# Editing a minibinder against the endopeptidase HyCI

The target was hydrogenase 3 maturation endopeptidase HyCI from Candidatus Thermoplasmatota.

Target sequence: MRVVVGIGSPLRGDDYVGPYVAKRVRFSKGIDAGTAPEIVIPVVRRMRPEEIVFVDAALMGLSPGEIRILEPHELVPGMVTTHSIPMGMLLEMLDDLASAVTVIGVQPKTFEGYMRLSPPVREAARRLIEMLDSGDYRSIPRLRAGPPI

Starting binder sequence: MIKFKEFSPEDYKKLIFSAAGNNEEAIKFAVRAITLLREARFLMEKSSKDKDRVKELYDRVKKIADSPNVDNIEEKLKELDEIKKELVKIIKSN

Predicted complex (target, then binder):
Amino acid sequence: MRVVVGIGSPLRGDDYVGPYVAKRVRFSKGIDAGTAPEIVIPVVRRMRPEEIVFVDAALMGLSPGEIRILEPHELVPGMVTTHSIPMGMLLEMLDDLASAVTVIGVQPKTFEGYMRLSPPVREAARRLIEMLDSGDYRSIPRLRAGPPI
Amino acid sequence: MIKFKEFSPEDYKKLIFSAAGNNEEAIKFAVRAITLLREARFLMEKSSKDKDRVKELYDRVKKIADSPNVDNIEEKLKELDEIKKELVKIIKSN
């Protein structure tokens, strides 16, 4: 079973992309975590998923709507919105399930708007939903990281 | 290092217990309530000129969340949606 956890605020434009995707996946269990992903971690653990996919807006220095798989060490302060809980803390709470996690970041264009995605981010969300529904999401390119040290 | 158990639990205690019951409506309620509490707290911390009004909205969300049971959860969700609309108005006016 695959669980898709969407993180983001419905009050902050493209920050809503995570929940938008999570509500629309068809062959995964989608969870709208809002800005409180820590609340859903115990529920996710009880589901005993084989795959956990987090979807969040991420300031990656890319063009709006770009999608990347993020490694946990690449998630530095300020890369995600101020309303998101640090991914490292979520992984600690997942403990033995952390190895089943894939983090997907979507580059936002704007944080203006109520429950609305900008055109490039809405198109990115549509494509991401298709990749999640087809099972091809692992082909999403990774964001290049600096040296691990 | 951030330790999770040092995170302020009292604002969320009843919501966390409700979500732990695996009820989809309770999880939805808990996520929405916590999201609104955090948005309101963020607005108050950014020195919003509407601090008193945001505090009132924060306290209304807490009052809804402090209910000991999940009866009438659809009505509680509707009330949270009304509070969300008020927060949106404050955000747009700033």
């Amino acid at each position: 079973m695959r669980v898709v956890v969407g993180i983001g605020s419905p009050l902050r434009g493209d920050d809503y992309v995570g929940p938008y995707v999570a509500k629309r996946v068809r062959f995964s269990k989608g969870i709208d975590a809002g800005t409180a992903p820590e609340i859903v971690i115990p529920v996710v653990r009880r589901m005993r998923p084989e795959e956990i996919v987090f979807v969040d807006a991420a300031l990656m220095g890319l063009s709006p709507g770009e999608i990347r798989i993020l490694e946990p060490h690449e998630l530095v302060p300020g890369m995600v919105t101020t309303h998101s809980i640090p991914m490292g803390m979520l992984l600690e709470m997942l403990d033995d399930l952390a190895s089943a996690v894939t983090v997907i970041g979507v580059q936002p264009k704007t944080f203006e708007g109520y429950m609305r995605l900008s055109p490039p981010v809405r198109e990115a969300a549509r494509r991401l939903i298709e990749m999640l529904d087809s099972g091809d999401y692992r082909s999403i390119p990774r964001l290049r990281a600096g040296p691990p040290i | 290092m951030i330790k999770f158990k040092e995170f302020s639990p009292e604002d969320y205690k009843k919501l966390i217990f409700s979500a732990a019951g695996n009820n989809e409506e309770a999880i939805k309620f808990a996520v929405r309530a916590i999201t609104l509490l955090r948005e309101a707290r963020f607005l108050m911390e950014k020195s919003s000129k509407d601090k008193d009004r945001v505090k009132e909205l924060y306290d209304r969300v807490k009052k809804i969340a402090d209910s000991p049971n999940v009866d009438n959860i659809e009505e509680k969700l509707k009330e949270l949606d009304e509070i969300k609309k008020e927060l949106v108005k404050i955000i747009k006016s700033n």

All structures and binding effects here were computed, not measured.

## Round 1: K84E

K84E, in the binder's fourth helix, was predicted to be strongly beneficial. Lys84 had simply rested against target Tyr114, whereas glutamate kept that packing, hydrogen-bonded to the tyrosine and reached target Leu11. Binder Ile91 also gained contact with target Arg12. A carboxylate is a good acceptor for a tyrosine hydroxyl, which may explain the gain. This became the running best.

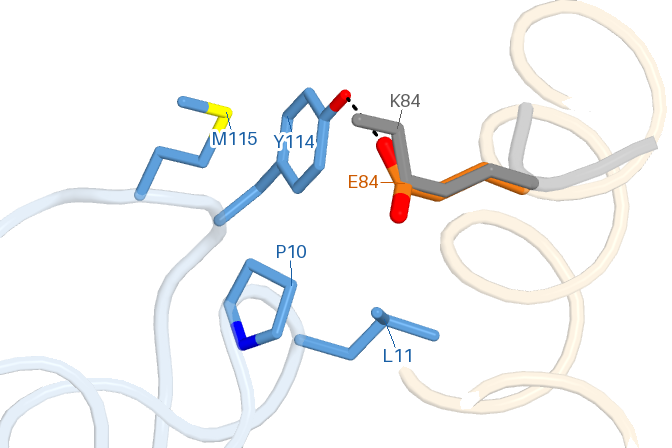
K84E near target Leu11 and Tyr114, with the old side chain gray, the new one orange and target residues blue. In every panel, a dashed line is a polar contact in that particular model; the text counts only contacts that most of the models share.

## Round 2: E39W

E39W, in the second helix, was heavily disfavored by the calculation. Binder Glu39 had hydrogen-bonded to Ser9, packed against Leu11 and formed a salt bridge with Arg12, all in one target loop. With tryptophan, the binder could not be placed reliably. A bulky, uncharged ring presumably could not replace an acid so well matched to this loop.

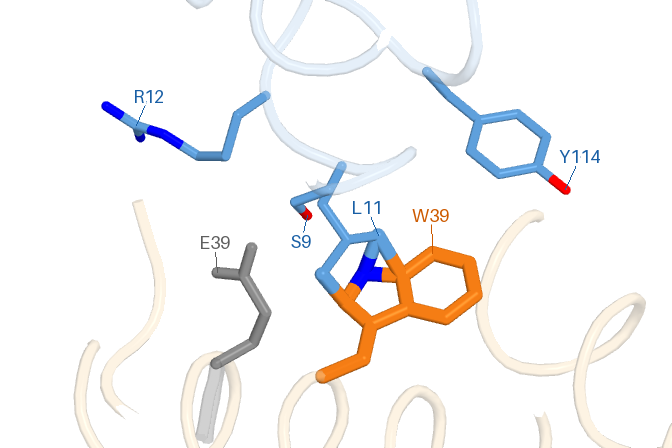
E39W beside target Ser9, Leu11 and Arg12.

## Round 3: I2V+R38I+E39D

I2V+R38I+E39D was far inferior to the running best by the score. Binder Arg38 had paired with target Glu38 and hydrogen-bonded to target Ser84 and the Thr35 backbone, but isoleucine only grazed the surface. Near the binder's N terminus, Val2 lost the packing against target Arg12, Thr82 and Phe111, and the binder shifted. Asp39 kept the glutamate's contacts, so the other edits seemed likelier causes, though none was isolated.

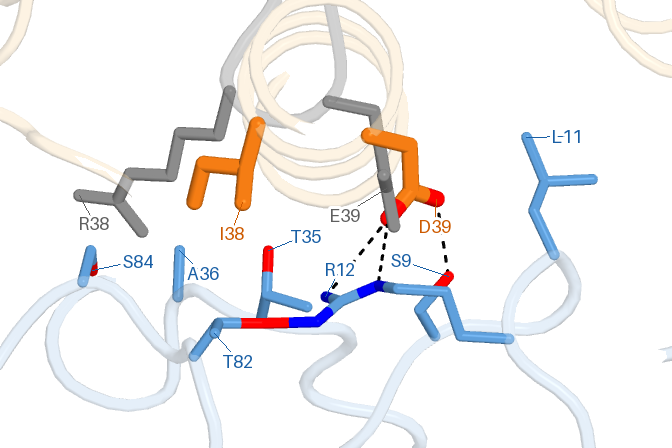
E39D and R38I with target Ser9, Arg12, Thr35 and Ser84.

## Round 4: K3W+V31T+E39F

K3W+V31T+E39F was predicted to be very harmful, and no dependable binding mode emerged. Binder Lys3 had been peripheral, while Val31, on the second helix, had sat against target Ala33 and Ile39. An aromatic replacement for binder Glu39 echoed round 2 and could have been enough, leaving the effect of threonine unknown.

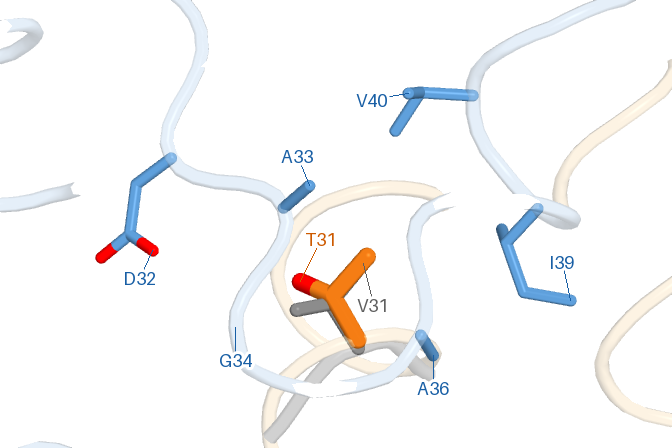
V31T near target Ala33, Ala36 and Ile39.

## Round 5: F7R+E24V+T35Y

With F7R+E24V+T35Y, the modelled interaction got much weaker. Binder Thr35 had hydrogen-bonded to the backbone and side chain of the target's own Thr35; tyrosine instead lay against target Pro10 and Leu11. Val24 gave up a salt bridge to target Lys29, and binder Arg38 lost its bridge to target Glu38. Binder position 7 made no lasting contact either way. The new packing probably failed to repay the polar losses.

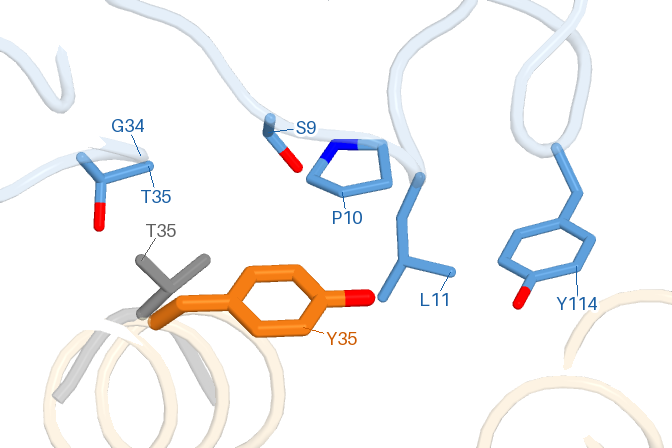
T35Y beside target Pro10, Leu11 and Thr35.

## Round 6: F4M+R38K+I91R

The calculation disfavored F4M+R38K+I91R. Binder Lys38 kept the hydrogen bond to the target Thr35 backbone but lacked arginine's links to target Glu38 and Ser84. Met4 lost the phenylalanine's packing on target Thr35. On the fourth helix, Arg91 left target Leu11 and put a positive charge beside target Arg12. Lost contacts and repulsion could both have contributed.

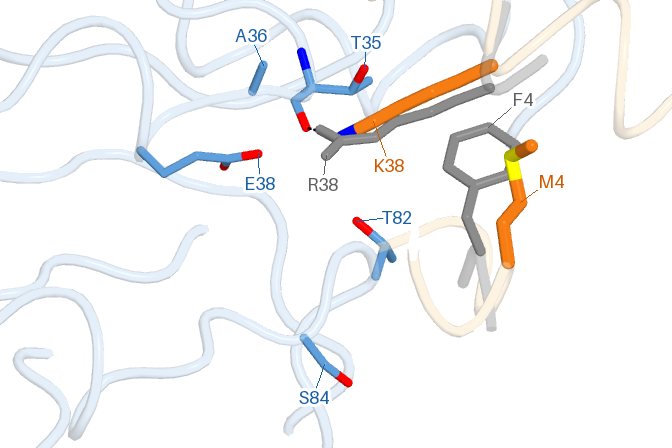
R38K and F4M with target Thr35, Glu38 and Ser84.

## Round 7: K13Q+I27L+K28Q

K13Q+I27L+K28Q was predicted to be helpful. On the binder's second helix, Gln28 hydrogen-bonded to the backbone of target Asp32, where lysine had found no stable partner. Leu27 covered target Val43 as isoleucine had, and binder position 13 stayed unengaged. The binder shifted, losing some packing by its Ile2 and Asn22. The new hydrogen bond was a plausible but untested source of the gain, and all three edits were carried forward.

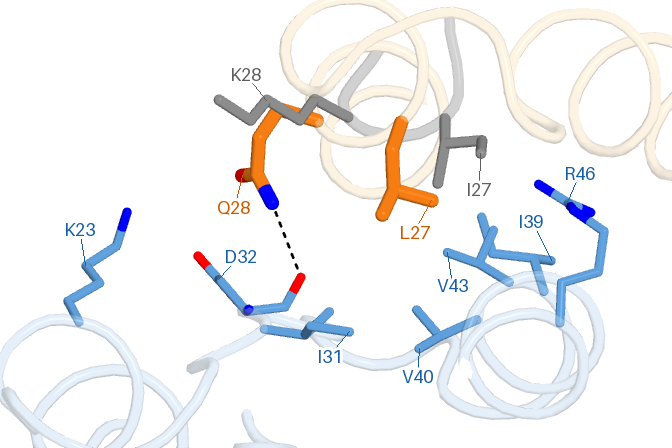
I27L and K28Q near target Asp32, Val40 and Val43.

## Round 8: G21S+T35S+E39R

G21S+T35S+E39R was inferior by the score. Binder Ser35 preserved threonine's hydrogen bonds, and loop residue Ser21 added a backbone hydrogen bond to target Arg46. Arg39, however, surrendered the glutamate's contacts and faced target Arg12 with a like charge. That reversal looked the most likely cause.

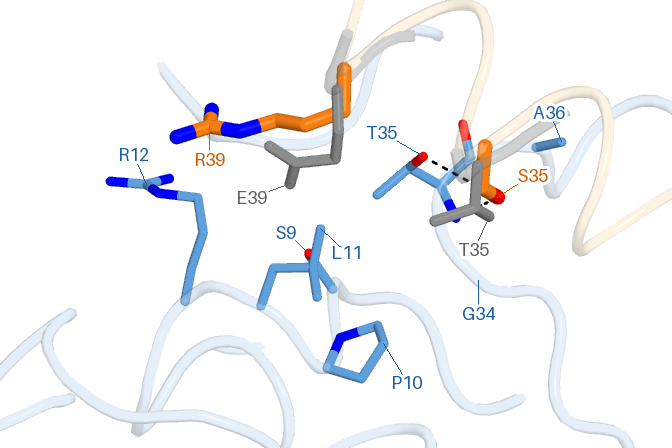
T35S and E39R with target Ser9, Arg12 and Thr35.

## Round 9: V31N

V31N was predicted to be severely deleterious. Binder Val31 had touched both Ala33 and Ile39 of the target, while asparagine kept only Ala33. Binder Leu27 gained target Val40, and binder Ile91 lost target Arg12. An amide is costly to strip of water without a hydrogen-bond partner, so it probably suited this nonpolar patch poorly.

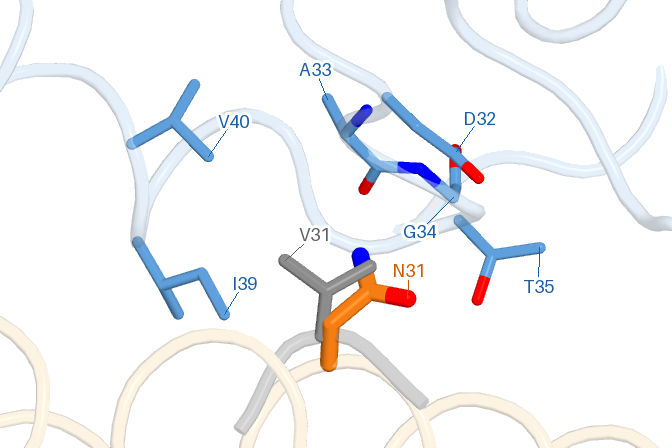
V31N near target Ala33, Ile39 and Val40.

## Round 10: L27T+T35I+F42Y

L27T+T35I+F42Y made the modelled interaction far weaker. All three sat on the binder's second helix. Ile35, lacking a hydroxyl, exchanged the hydrogen bonds to target Thr35 for packing against target Pro10, Leu11 and Gly34. Thr27 withdrew from target Val43, and Tyr42 only brushed target Arg12, on which phenylalanine had rested. Each position gave something up, so the cost could not be apportioned.

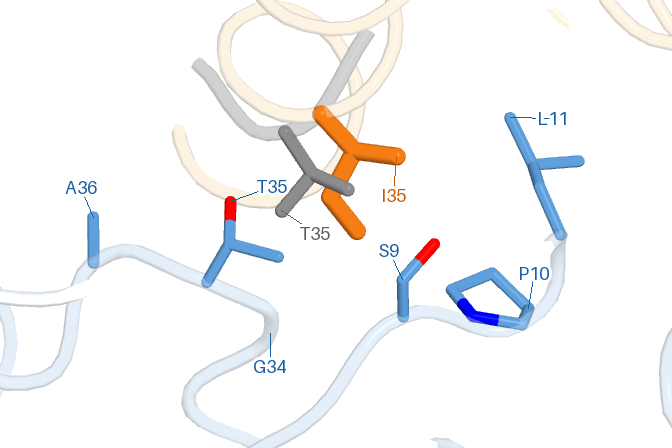
T35I beside target Pro10, Leu11, Gly34 and Thr35.

## Round 11: A20M+K46E+V88A

A20M+K46E+V88A was favored by the calculation and became the running best. The edited residues explained little: binder Met20 and Glu46 had no persistent target contact, and Ala88 lay against target Tyr114 as valine had. Elsewhere, binder Gln13 hydrogen-bonded to the target Ile39 backbone, binder Phe17 met target Val43, and binder Leu27 reached target Val40. The benefit may have been indirect, through closer seating of the first helix.

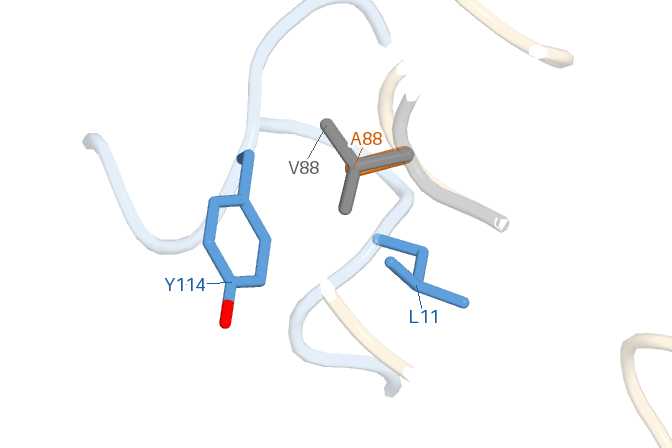
V88A with target Leu11 and Tyr114.

## Round 12: L87S

L87S, on the fourth helix, was predicted to be harmful. Serine still touched target Leu11 but offered much less nonpolar surface than leucine. The binder shifted, its Gln13 and Phe17 leaving target Ile39 and Val43 as its Ile16 moved onto Ile39. Leu87 may therefore have helped position the whole binder.

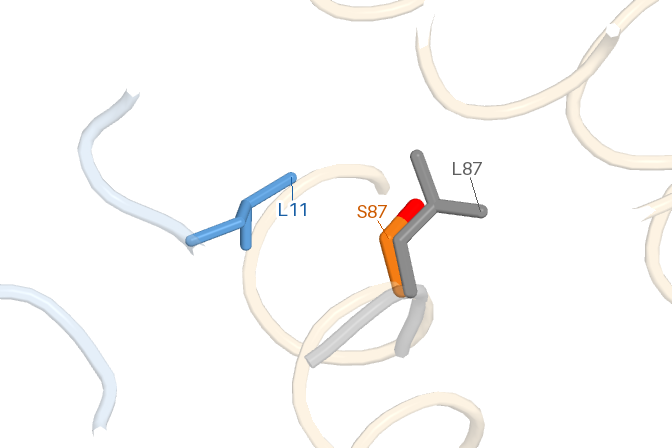
L87S beside target Leu11.

## Round 13: I34V

I34V was predicted to be neutral, and the running best kept isoleucine. On the second helix, Ile34 had packed against target Ala36 and Ile39; the shorter valine reached only Ala36, while binder Glu84 regained target Leu11. Other binder residues also covered target Ile39, perhaps making the lost contact dispensable.

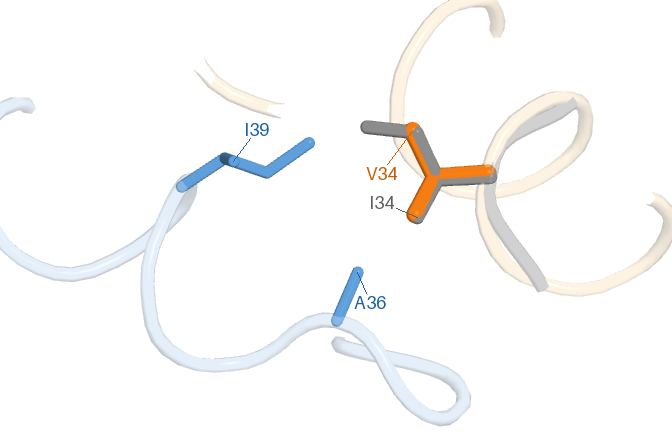
I34V with target Ala36 and Ile39.

## Round 14: N22P+Q28L+A88L

The calculation strongly disfavored N22P+Q28L+A88L. Binder Leu28 could not make glutamine's hydrogen bond to the target Asp32 backbone, and loop position 22 stayed marginal as proline. Leu88 added target Leu11 to its Tyr114 contact, but the binder moved and its Gln13 and Phe17 contacts disappeared. The lost hydrogen bond, added bulk or stiffer loop could each have mattered.

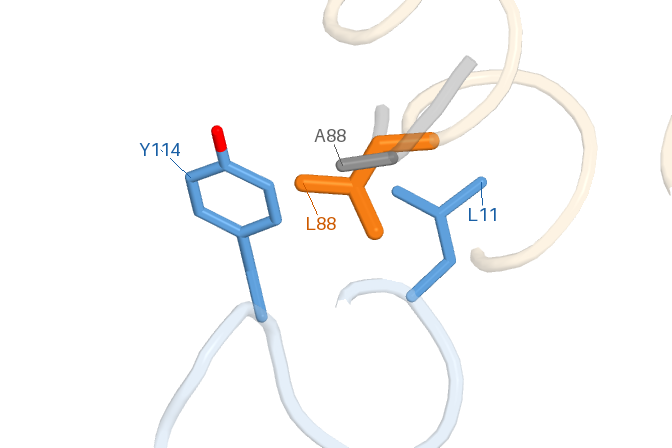
A88L near target Leu11 and Tyr114.

## Round 15: L27A+I34L+E39Q

By the score, L27A+I34L+E39Q was greatly inferior. Binder Gln39 retained packing on target Leu11 but lost the Ser9 hydrogen bond and Arg12 salt bridge, suggesting that glutamate's shape alone was insufficient. Ala27 hardly reached target Ile39, Val40 and Val43, which leucine had covered, and Leu34 lost target Ala36. Polar and nonpolar contacts thus eroded together.

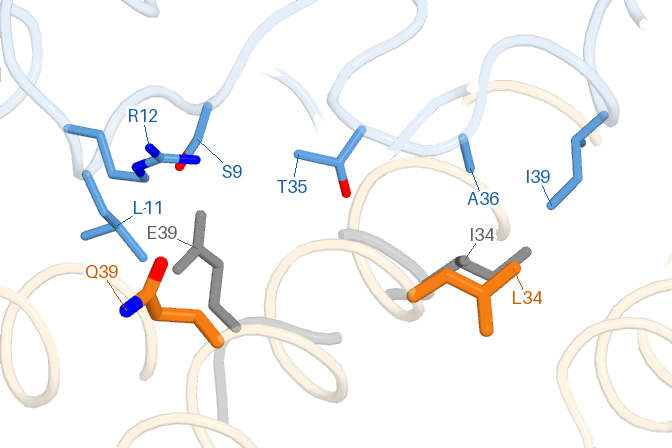
E39Q and I34L with target Ser9, Arg12, Ala36 and Ile39.

## Round 16: I34E

I34E was predicted to be harmless, though no better than the running best, and was not kept. Glutamate still packed against target Ala36 and Ile39, presumably through its methylene groups. The binder shifted, with its Ile16 engaging as its Gln13 and Phe17 let go. Together with I34V, this suggested a tolerant position, and that those first-helix contacts were replaceable.

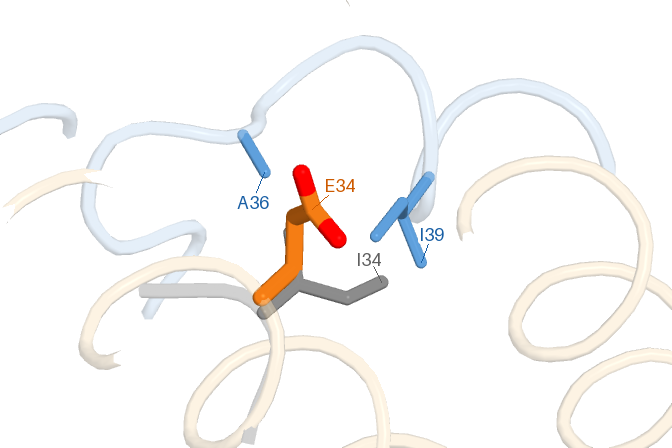
I34E beside target Ala36 and Ile39.

## Round 17: T35Q+E84W+I91Y

T35Q+E84W+I91Y was predicted to be highly deleterious. Binder Gln35 touched target Gly34 and Thr35 without threonine's hydrogen bonds. Trp84 lay on target Pro10 and Leu11 but lost Tyr114, and Tyr91 kept target Leu11 but lost Arg12. The first helix also repacked. As in earlier rounds, added bulk apparently did not make up for specific hydrogen bonds.

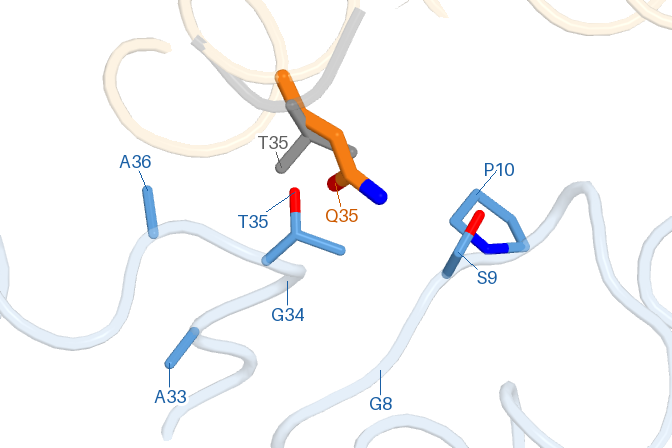
T35Q near target Pro10, Gly34 and Thr35.

## Round 18: E24Y+V31F+R38K

After E24Y+V31F+R38K, the modelled interaction got weaker. Binder Phe31 extended valine's packing to target Ile31 and Val40, but the binder was displaced and its Gln13 and Phe17 disengaged. Tyr24 lost the salt bridge to target Lys29, whereas Lys38 this time kept the one to target Glu38. The missing acid or the larger ring may have been responsible.

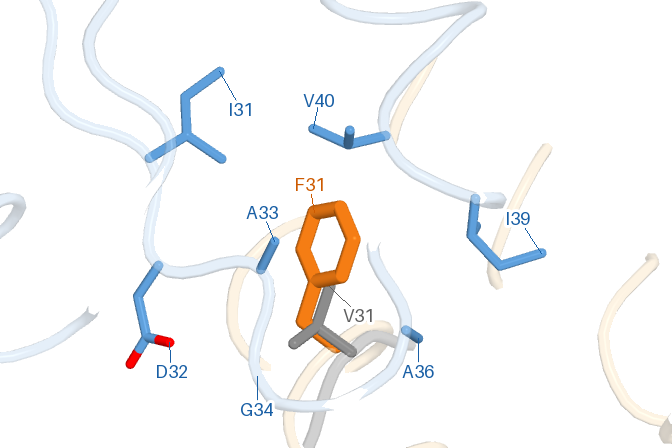
V31F with target Ile31, Ala33, Ile39 and Val40.

## The final design and what HyCI wants from a binder

The best design was that of round 11, carrying K13Q+A20M+I27L+K28Q+K46E+K84E+V88A. It was far superior to the start by the score, with a confidently predicted interface.

Final binder sequence: MIKFKEFSPEDYQKLIFSAMGNNEEALQFAVRAITLLREARFLMEESSKDKDRVKELYDRVKKIADSPNVDNIEEKLKELDEIEKELAKIIKSN

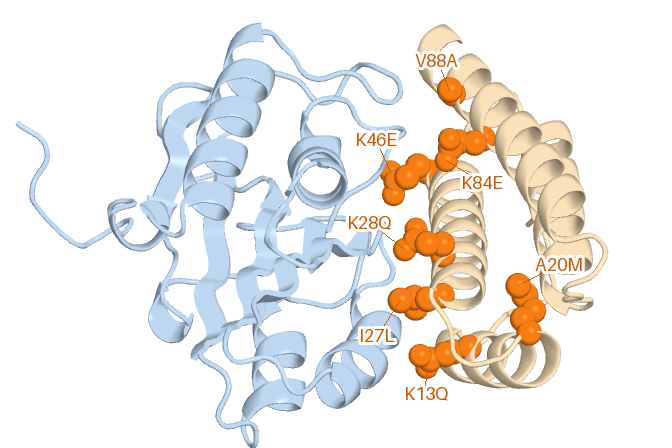
The final complex, with the target pale blue, the binder pale orange and side chains that differ from the start as orange spheres.

The predictions favored a second helix with well-matched polar groups: an acid at binder position 39 for target Ser9 and Arg12, a small hydroxyl side chain at 35 for target Thr35, and arginine at 38 for target Glu38. Binder Glu24 and Gln28 extended this to target Lys29 and the Asp32 backbone. Except at position 39, the evidence came only from combined edits.

They also favored moderately sized hydrophobic residues, with binder Leu27 and Val31 over the target's Ala33, Ile39, Val40 and Val43, and binder Leu87 and Ile91 against target Leu11. Glutamate at binder position 84, facing target Tyr114, was the clearest single gain, while position 34 tolerated valine or glutamate.

The calculation disfavored designs with positive charge beside target Arg12, aromatics at binder position 39, larger residues at 35, or polar replacements at 31 and 87. Extra packing generally did not rescue a design that had given up its hydrogen bonds or salt bridges.